This site on a bacterial lysozyme asks a binder to recognise a largely polar surface of helices and loops, where glutamines, charged groups and exposed backbone lie beside a few hydrophobic side chains. Burying polar groups costs them their water, and the binder has to repay that cost.

Target sequence: MVGDYSIRPCCRQFYGRNLIAQGISEEEARVLLERDVARAWHEVREHLPWAESQLSVVRFAVLVNMTFNLGIQGLLGFHEMLQALQQGDYAGAADAMVQSLWYQQTGERARTLVEQMRSNRWPALPRTTAL

Starting antibody Fv: VH: QVQLVQSGAEVKKPGASVKVSCKGSGYDMTQYNLHWVRQAPGQRLEWIGEIDPSNSATKYNQKFKGRVTLTVDISASTAYMELSSLRSEDTAVYYCARIVFILSSKGDIWGQGTLVTVSS VL: DVVMTQSPLSLPVTPGEPASISCRSSQSLVNWNGNNDLNWYLQKPGQSPQLLIYGASNRASGVPDRFSGSGSGTDFTLKISRVEAEDVGVYYCMQYVQRPWTFGQGTKVEIK

A model of the two together, with the target as the first chain:
Amino acid sequence: MVGDYSIRPCCRQFYGRNLIAQGISEEEARVLLERDVARAWHEVREHLPWAESQLSVVRFAVLVNMTFNLGIQGLLGFHEMLQALQQGDYAGAADAMVQSLWYQQTGERARTLVEQMRSNRWPALPRTTAL
Amino acid sequence: QVQLVQSGAEVKKPGASVKVSCKGSGYDMTQYNLHWVRQAPGQRLEWIGEIDPSNSATKYNQKFKGRVTLTVDISASTAYMELSSLRSEDTAVYYCARIVFILSSKGDIWGQGTLVTVSS
Amino acid sequence: DVVMTQSPLSLPVTPGEPASISCRSSQSLVNWNGNNDLNWYLQKPGQSPQLLIYGASNRASGVPDRFSGSGSGTDFTLKISRVEAEDVGVYYCMQYVQRPWTFGQGTKVEIK
Repeated sequence: MVGDYSIRPCCRQFYGRNLIAQGISEEEARVLLERDVARAWHEVREHLPWAESQLSVVRFAVLVNMTFNLGIQGLLGFHEMLQALQQGDYAGAADAMVQSLWYQQTGERARTLVEQMRSNRWPALPRTTAL
Repeated sequence: QVQLVQSGAEVKKPGASVKVSCKGSGYDMTQYNLHWVRQAPGQRLEWIGEIDPSNSATKYNQKFKGRVTLTVDISASTAYMELSSLRSEDTAVYYCARIVFILSSKGDIWGQGTLVTVSS
Repeated sequence: DVVMTQSPLSLPVTPGEPASISCRSSQSLVNWNGNNDLNWYLQKPGQSPQLLIYGASNRASGVPDRFSGSGSGTDFTLKISRVEAEDVGVYYCMQYVQRPWTFGQGTKVEIK
């Protein structure tokens, strides 16, 4: 009934097969992911009220993804990135992301998020069939 | 070197439109918002709006919303500000600017300004 | 809109003497990070504005250390410890805590 298309386009990059590997059904994984992404989205909106109105949805989704990964207090610690974003300095924001311990520890997902921030484009979807 | 070079002065009649260009060089324009600011003779600077060149998203000062349009041509590295329904009080110098001051002390980059004179 | 009020509006100075310019905002300029979103610009005669101070107190690249900014919340000050002939022009404060960004009236500094 409500399927893959119920996930907002800005949130599809969070959908993944890692939750299925934990022994829950694909539908259970989808429902849990949607709630967690929605919570992260809400937290970013509440703590950074300038961000939704000043950033593209593509760049705002980077903040949501980082919140999903780090929690909102973790995101708020990226002072230089957030200050650059507020000023429309997207190169400066991406540079601040690259210089973080989070970047070194998160690997390919962090590289994807940095490129998303630099390019203002959604990352390519995995080769798996669109859900 | 990084610079913003604007088109030349314009003289317009009330009711006309003007389109000012701003060509960026020495940097990747898609990485920074571009701002437009004006200054009427003897008056303070006034922010008009900004554009994200990577997707053409805009934000306008409500004072100008409906009369101003910001656009960008990435292939030409050129931004444009069009102001319609000109009035005599729109006589001003119009600036484009890349306003950044985080890390490496990059500082602002301002165009040289374009005088737009609106007179009958 | 955040209203920015400068004083004085005209400031004749003797070369070598200090100068002080006040800027006051109608609401706090403190961002969620605790930073003050306030810049100072100098517009020399016939030129585009140039950034002097960002974040209330940080000198932009290439700005001499005789320029200093201070203040927080709603009250800010630009000081020039010893005015030089090249410092003549109009000084503006600008807030960037919210859109639209707004400027003060300007303070004209000139040699007397």

Nothing here was measured: all structures and outcomes are computed predictions. Numbering runs sequentially along each chain, with binder residues marked VH or VL and target residues left unmarked. The baseline is the best design so far.

## Trial 1: VH position 101

With VH Phe101Tyr, the binder ended up with far worse predicted binding than the start. The CDR-H3 phenylalanine had rested against Gln87. Tyrosine adds only a hydroxyl, yet the variant could not be placed reliably on the target, so the contacts offered no explanation.

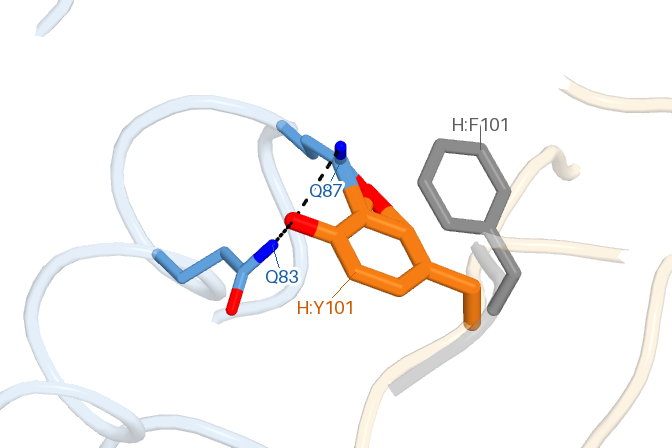
VH Phe101Tyr near Gln83 and Gln87, with the old side chain gray, the new one orange and target residues blue. These views use one predicted model apiece and draw its polar contacts as dashes; only those that persist from model to model count as bonds in the text.

## Trial 2: VH position 31

VH Gln31Tyr likely made a far poorer binder than the baseline. In CDR-H1, the glutamine had paired its main chain with Tyr90 and Ala91 and hydrogen-bonded to the Arg118 backbone. No dependable complex emerged with tyrosine, whose rigid ring may be unable to replace the flexible amide.

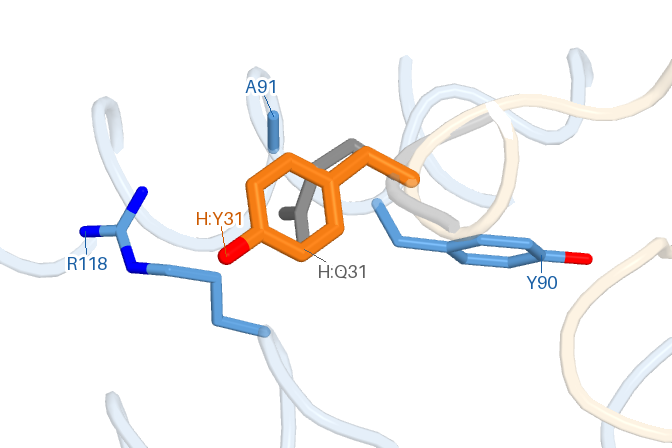
VH Gln31Tyr with target Tyr90, Ala91 and Arg118.

## Trial 3: VH position 103

Under VH Leu103Lys, predicted affinity went up, and the variant became the baseline. The CDR-H3 leucine had only grazed Glu80. Lysine found no lasting partner, and VH Val100 lost its contact with Asp89. A charged group may suit this marginal position better than a greasy one, but the contacts did not account for the gain.

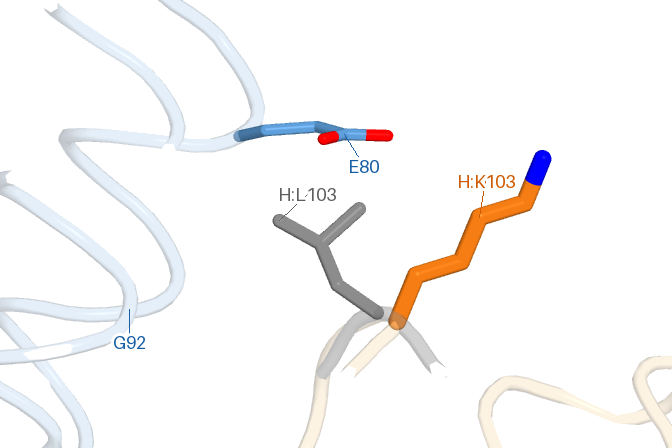
VH Leu103Lys with target Glu80 and Gly92.

## Trial 4: VL position 99

The VL Arg99Leu form was predicted to grip the target less tightly and was dropped. The CDR-L3 arginine had hydrogen-bonded to the Gln86 backbone, whereas leucine, with no side-chain donor, made no persistent contact. That loss probably outweighed the return of VH Val100 to Asp89.

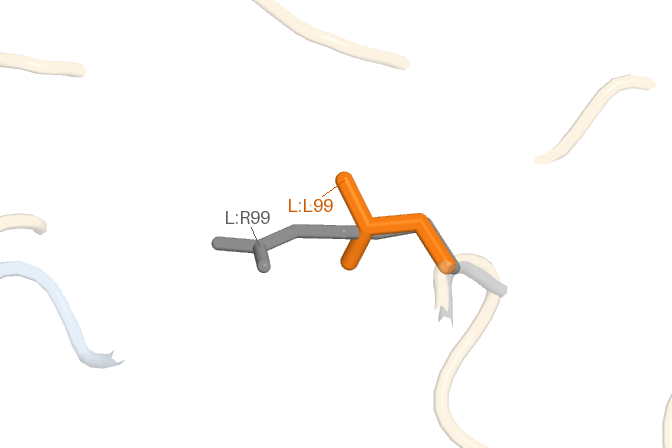
VL Arg99Leu, with the old binder superimposed on the new pose.

## Trial 5: VH position 33, VL positions 37 and 96

The VH Asn33Trp/VL Asp37Pro/VL Tyr96Trp variant, set against the baseline, was a weaker predicted binder. VH Asn33 had hydrogen-bonded to Gly88 and Tyr90, VL Asp37 had brushed Gln83 and Gln87, and VL Tyr96 had engaged Gln87 through packing and a backbone hydrogen bond. The new complex was too uncertain to interpret, and no single substitution could be blamed.

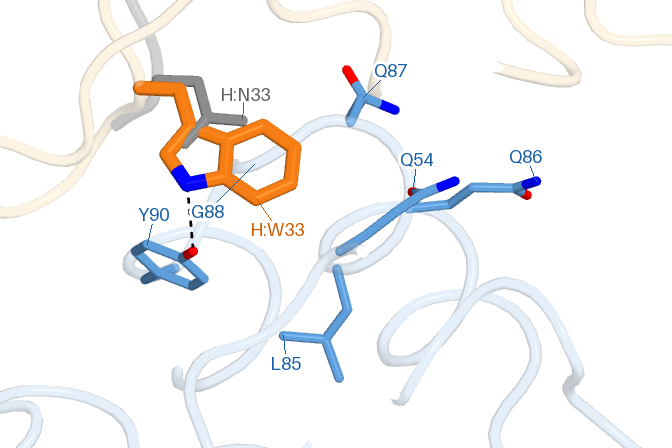
VH Asn33Trp amid target residues including Gln87, Gly88 and Tyr90.

## Trial 6: VH position 99

When VH Ile99Leu was made, computed binding went up, and the substitution was carried forward. Isoleucine had made no consistent target contact, while leucine just reached Gln87. VH Val100 regained Asp89, and VL Tyr96 stopped packing against Gln87. Moving the side-chain branch away from the backbone may have let CDR-H3 settle more favorably.

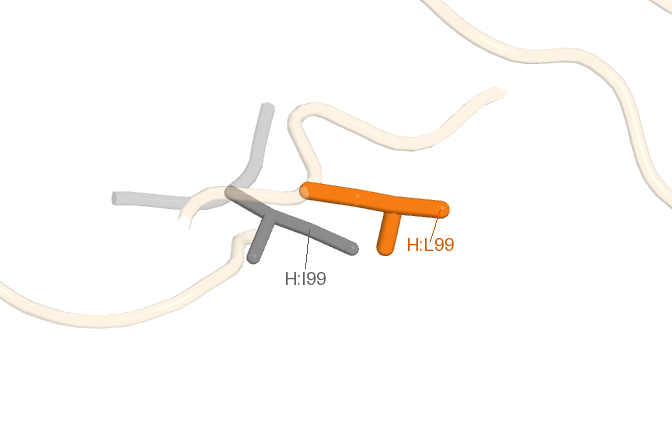
Close-up of VH Ile99Leu.

## Trial 7: VH positions 101, 102 and 105

As for VH Phe101Thr/Ile102Ala/Ser105His, predicted binding ended up far worse. Threonine kept the backbone hydrogen bond to Gln87 but lost the ring's packing, and alanine gave up the isoleucine's contacts with Gln83 and Ala84. Histidine merely skimmed Asp95, and VL Tyr96 returned to Gln87. Reduced CDR-H3 packing was a plausible cause, though the substitutions were not separated.

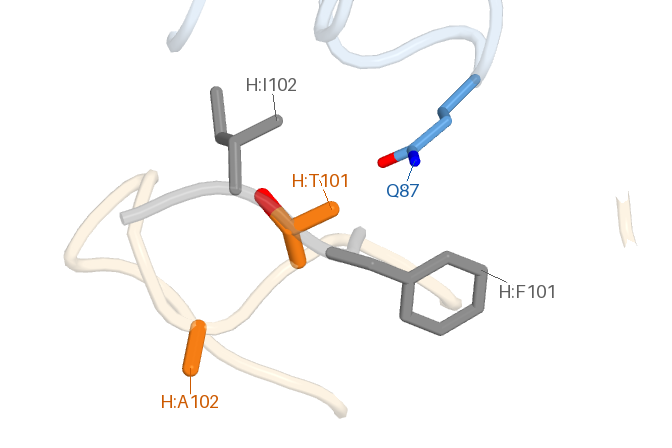
VH Phe101Thr/Ile102Ala near target Gln87, with the old binder superimposed on the new pose.

## Trial 8: VH positions 55, 101 and 102

VH Asn55Asp/Phe101Tyr/Ile102Ser gave a better predicted binder, and all three substitutions entered the baseline. In CDR-H2, aspartate turned glancing contacts with Ser56 and Asn120 into a hydrogen bond to Asn120. Tyrosine preserved the packing and backbone bond at Gln87, while serine let go of Gln83 and Ala84.

The same tyrosine had fared very badly in trial 1, so its effect apparently depended on context, perhaps the smaller neighbour or the earlier CDR-H3 changes. The new hydrogen bond may have helped, but its contribution was not isolated.

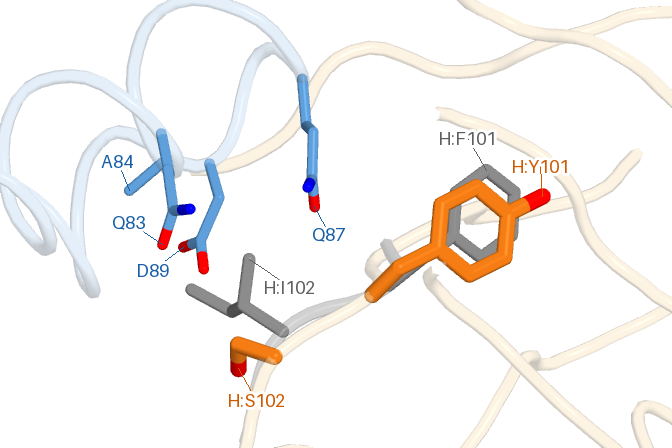
VH Phe101Tyr/Ile102Ser with target Gln83, Ala84, Gln87 and Asp89.

## Trial 9: VH position 31

Under VH Gln31Ile, modelled affinity fell sharply. Isoleucine retained the main-chain pairing with Tyr90 and Ala91 and lay against Arg118, but could not hydrogen-bond to that residue's backbone. Together with the tyrosine result, this suggested that hydrophobic contact was a poor replacement for the glutamine's amide.

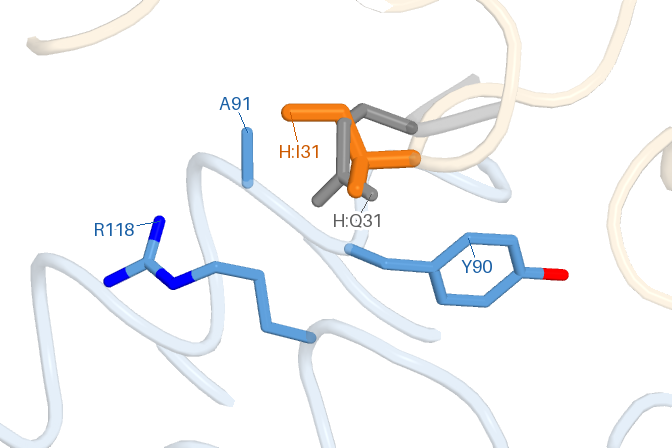
VH Gln31Ile with target Tyr90, Ala91 and Arg118.

## Trial 10: VL position 96

The VL Tyr96Asn form was expected to grip about as tightly as the baseline, which stayed unchanged. Both side chains made only slight contact with Gln87, so this CDR-L3 ring seemed to contribute little in this background.

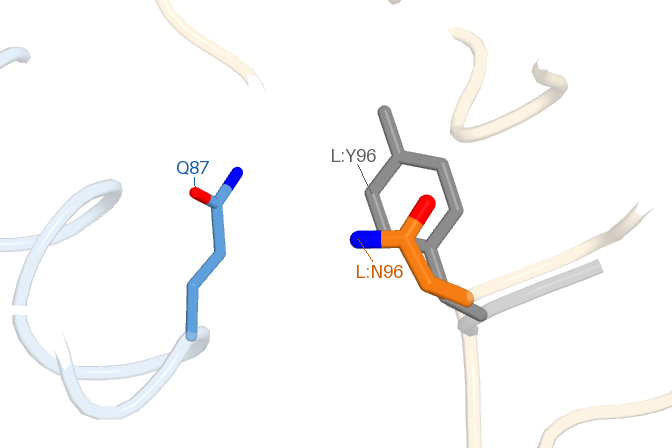
VL Tyr96Asn beside target Gln87.

## Trial 11: VL position 35

The VL Asn35Leu variant was a roughly equivalent predicted binder and was not kept. Amide and hydrocarbon alike only brushed Gln83, consistent with a tolerant CDR-L1 position at the rim of the interface.

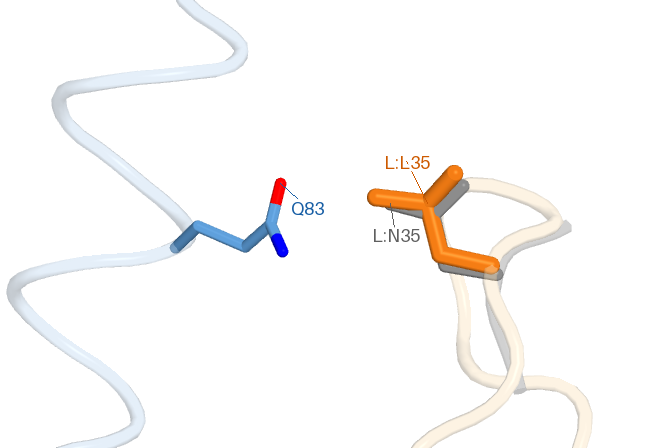
VL Asn35Leu beside target Gln83.

## Trial 12: VH position 33

When VH Asn33Phe was introduced, computed binding dropped steeply. The ring lay against Gln87, Gly88 and Tyr90, and the main-chain bond to Gly88 survived, but the asparagine's hydrogen bond to Tyr90 was gone.

Nearby, VH Asp52 and VH Ser54 gained hydrogen bonds to Tyr90 and Arg59, respectively. However, VH Gln31 lost its backbone pairing with Ala91, and VH Lys59 released Ser53 and Gln54. The extra bulk appeared to disturb the surrounding polar network.

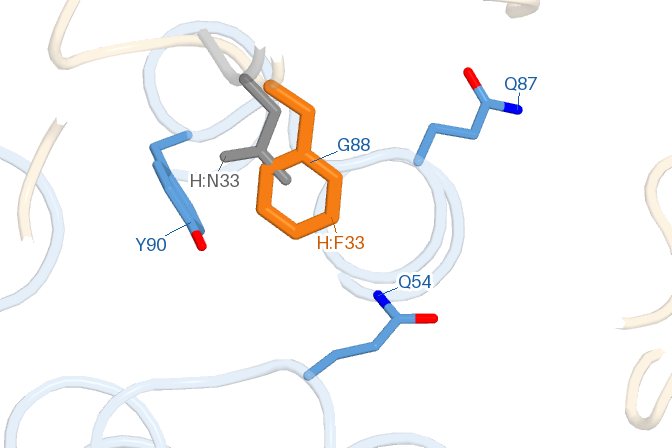
VH Asn33Phe with target Gln54, Gln87, Gly88 and Tyr90.

## Trial 13: VH position 101

With VH Tyr101Arg, the binder ended up binding worse in the prediction. The backbone hydrogen bond to Gln87 persisted, but the packing disappeared. A flat ring probably covers that glutamine better than a flexible, charged chain does.

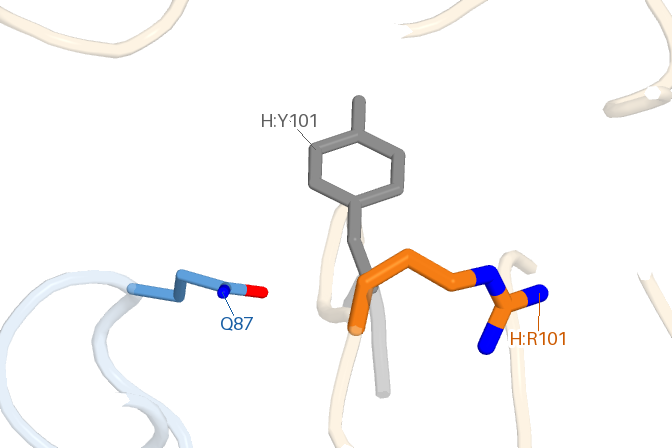
VH Tyr101Arg beside target Gln87.

## Trial 14: VH position 33

VH Asn33Tyr was predicted to make a far poorer binder than the baseline. Where asparagine had fitted against Gly88 and Tyr90, tyrosine yielded no trustworthy arrangement to inspect. Adding a hydrogen-bonding group to the ring apparently could not make it a substitute for the small amide.

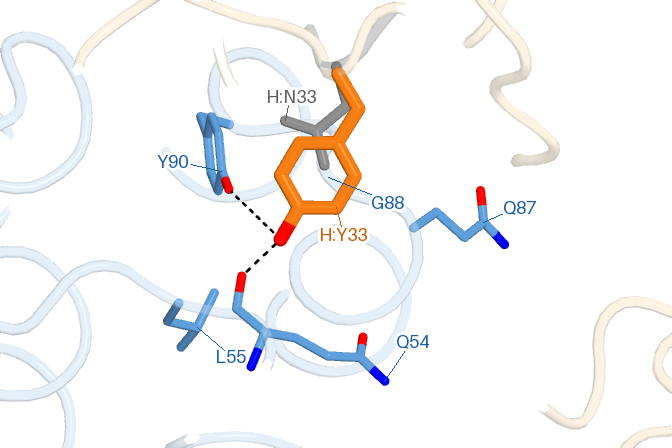
VH Asn33Tyr amid target residues including Gln54, Gly88 and Tyr90.

## Trial 15: VH positions 33 and 101, VL position 33

Under VH Asn33Leu/VH Tyr101Thr/VL Asn33Arg, expected affinity went far down. Leucine lost the hydrogen bond to Tyr90, threonine traded packing against Gln87 for another hydrogen bond, and arginine packed against and hydrogen-bonded to His79.

Elsewhere, VH Ser102 bonded to Asp89 and VL Tyr96 leaned on Gln87, but VH Gln31 lost its bond to Arg118, VH Asp52 its packing with Tyr90, and VH Lys59 its packing with Gln54. The losses seemed to outweigh the gains, although each substitution's share remained unknown.

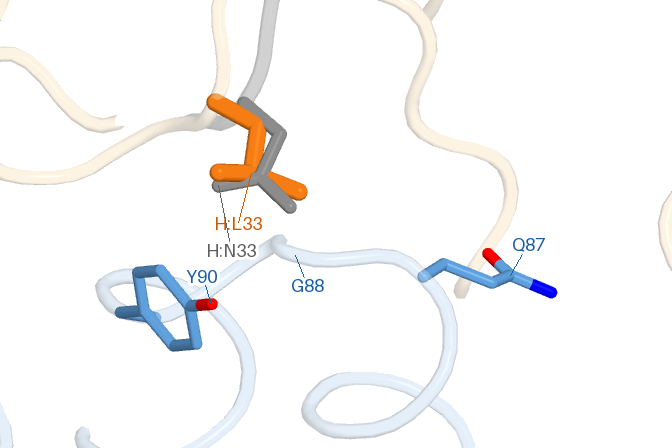
VH Asn33Leu with target Gln87, Gly88 and Tyr90.

## The overall design and the site's preferences

The best design was that of trial 8, carrying VH Asn55Asp/Ile99Leu/Phe101Tyr/Ile102Ser/Leu103Lys. It was predicted to bind far better than the start, with a confidently modelled interface.

Final sequence: VH: QVQLVQSGAEVKKPGASVKVSCKGSGYDMTQYNLHWVRQAPGQRLEWIGEIDPSDSATKYNQKFKGRVTLTVDISASTAYMELSSLRSEDTAVYYCARLVYSKSSKGDIWGQGTLVTVSS VL: DVVMTQSPLSLPVTPGEPASISCRSSQSLVNWNGNNDLNWYLQKPGQSPQLLIYGASNRASGVPDRFSGSGSGTDFTLKISRVEAEDVGVYYCMQYVQRPWTFGQGTKVEIK

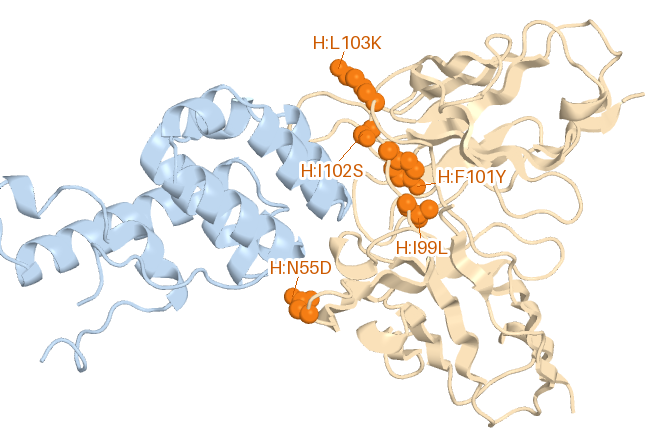
The final complex, with the target pale blue, the binder pale orange and side chains that differ from the start as orange spheres.

The predictions favor amides in CDR-H1: VH Gln31 reaching the Arg118 backbone and VH Asn33 bonding to Tyr90, both also pairing main chain with the target. They favor a ring at VH 101 over Gln87, with tyrosine acceptable only in some contexts, and a donor such as arginine at VL 99. Leucine is preferred at VH 99 and lysine at VH 103, while VL 35 and VL 96 look tolerant.

The final model also rests on VH Asp52 forming a salt bridge with Arg59, VH Ser54 and VH Asp55 bonding to Asn120, and VL Trp32 covering Leu48, Trp50 and Leu82, though none was varied alone. The predictions argue against aromatic or hydrophobic replacements at VH 31 and VH 33, removing the ring at VH 101, and assuming that added contacts will make up for a disrupted polar network.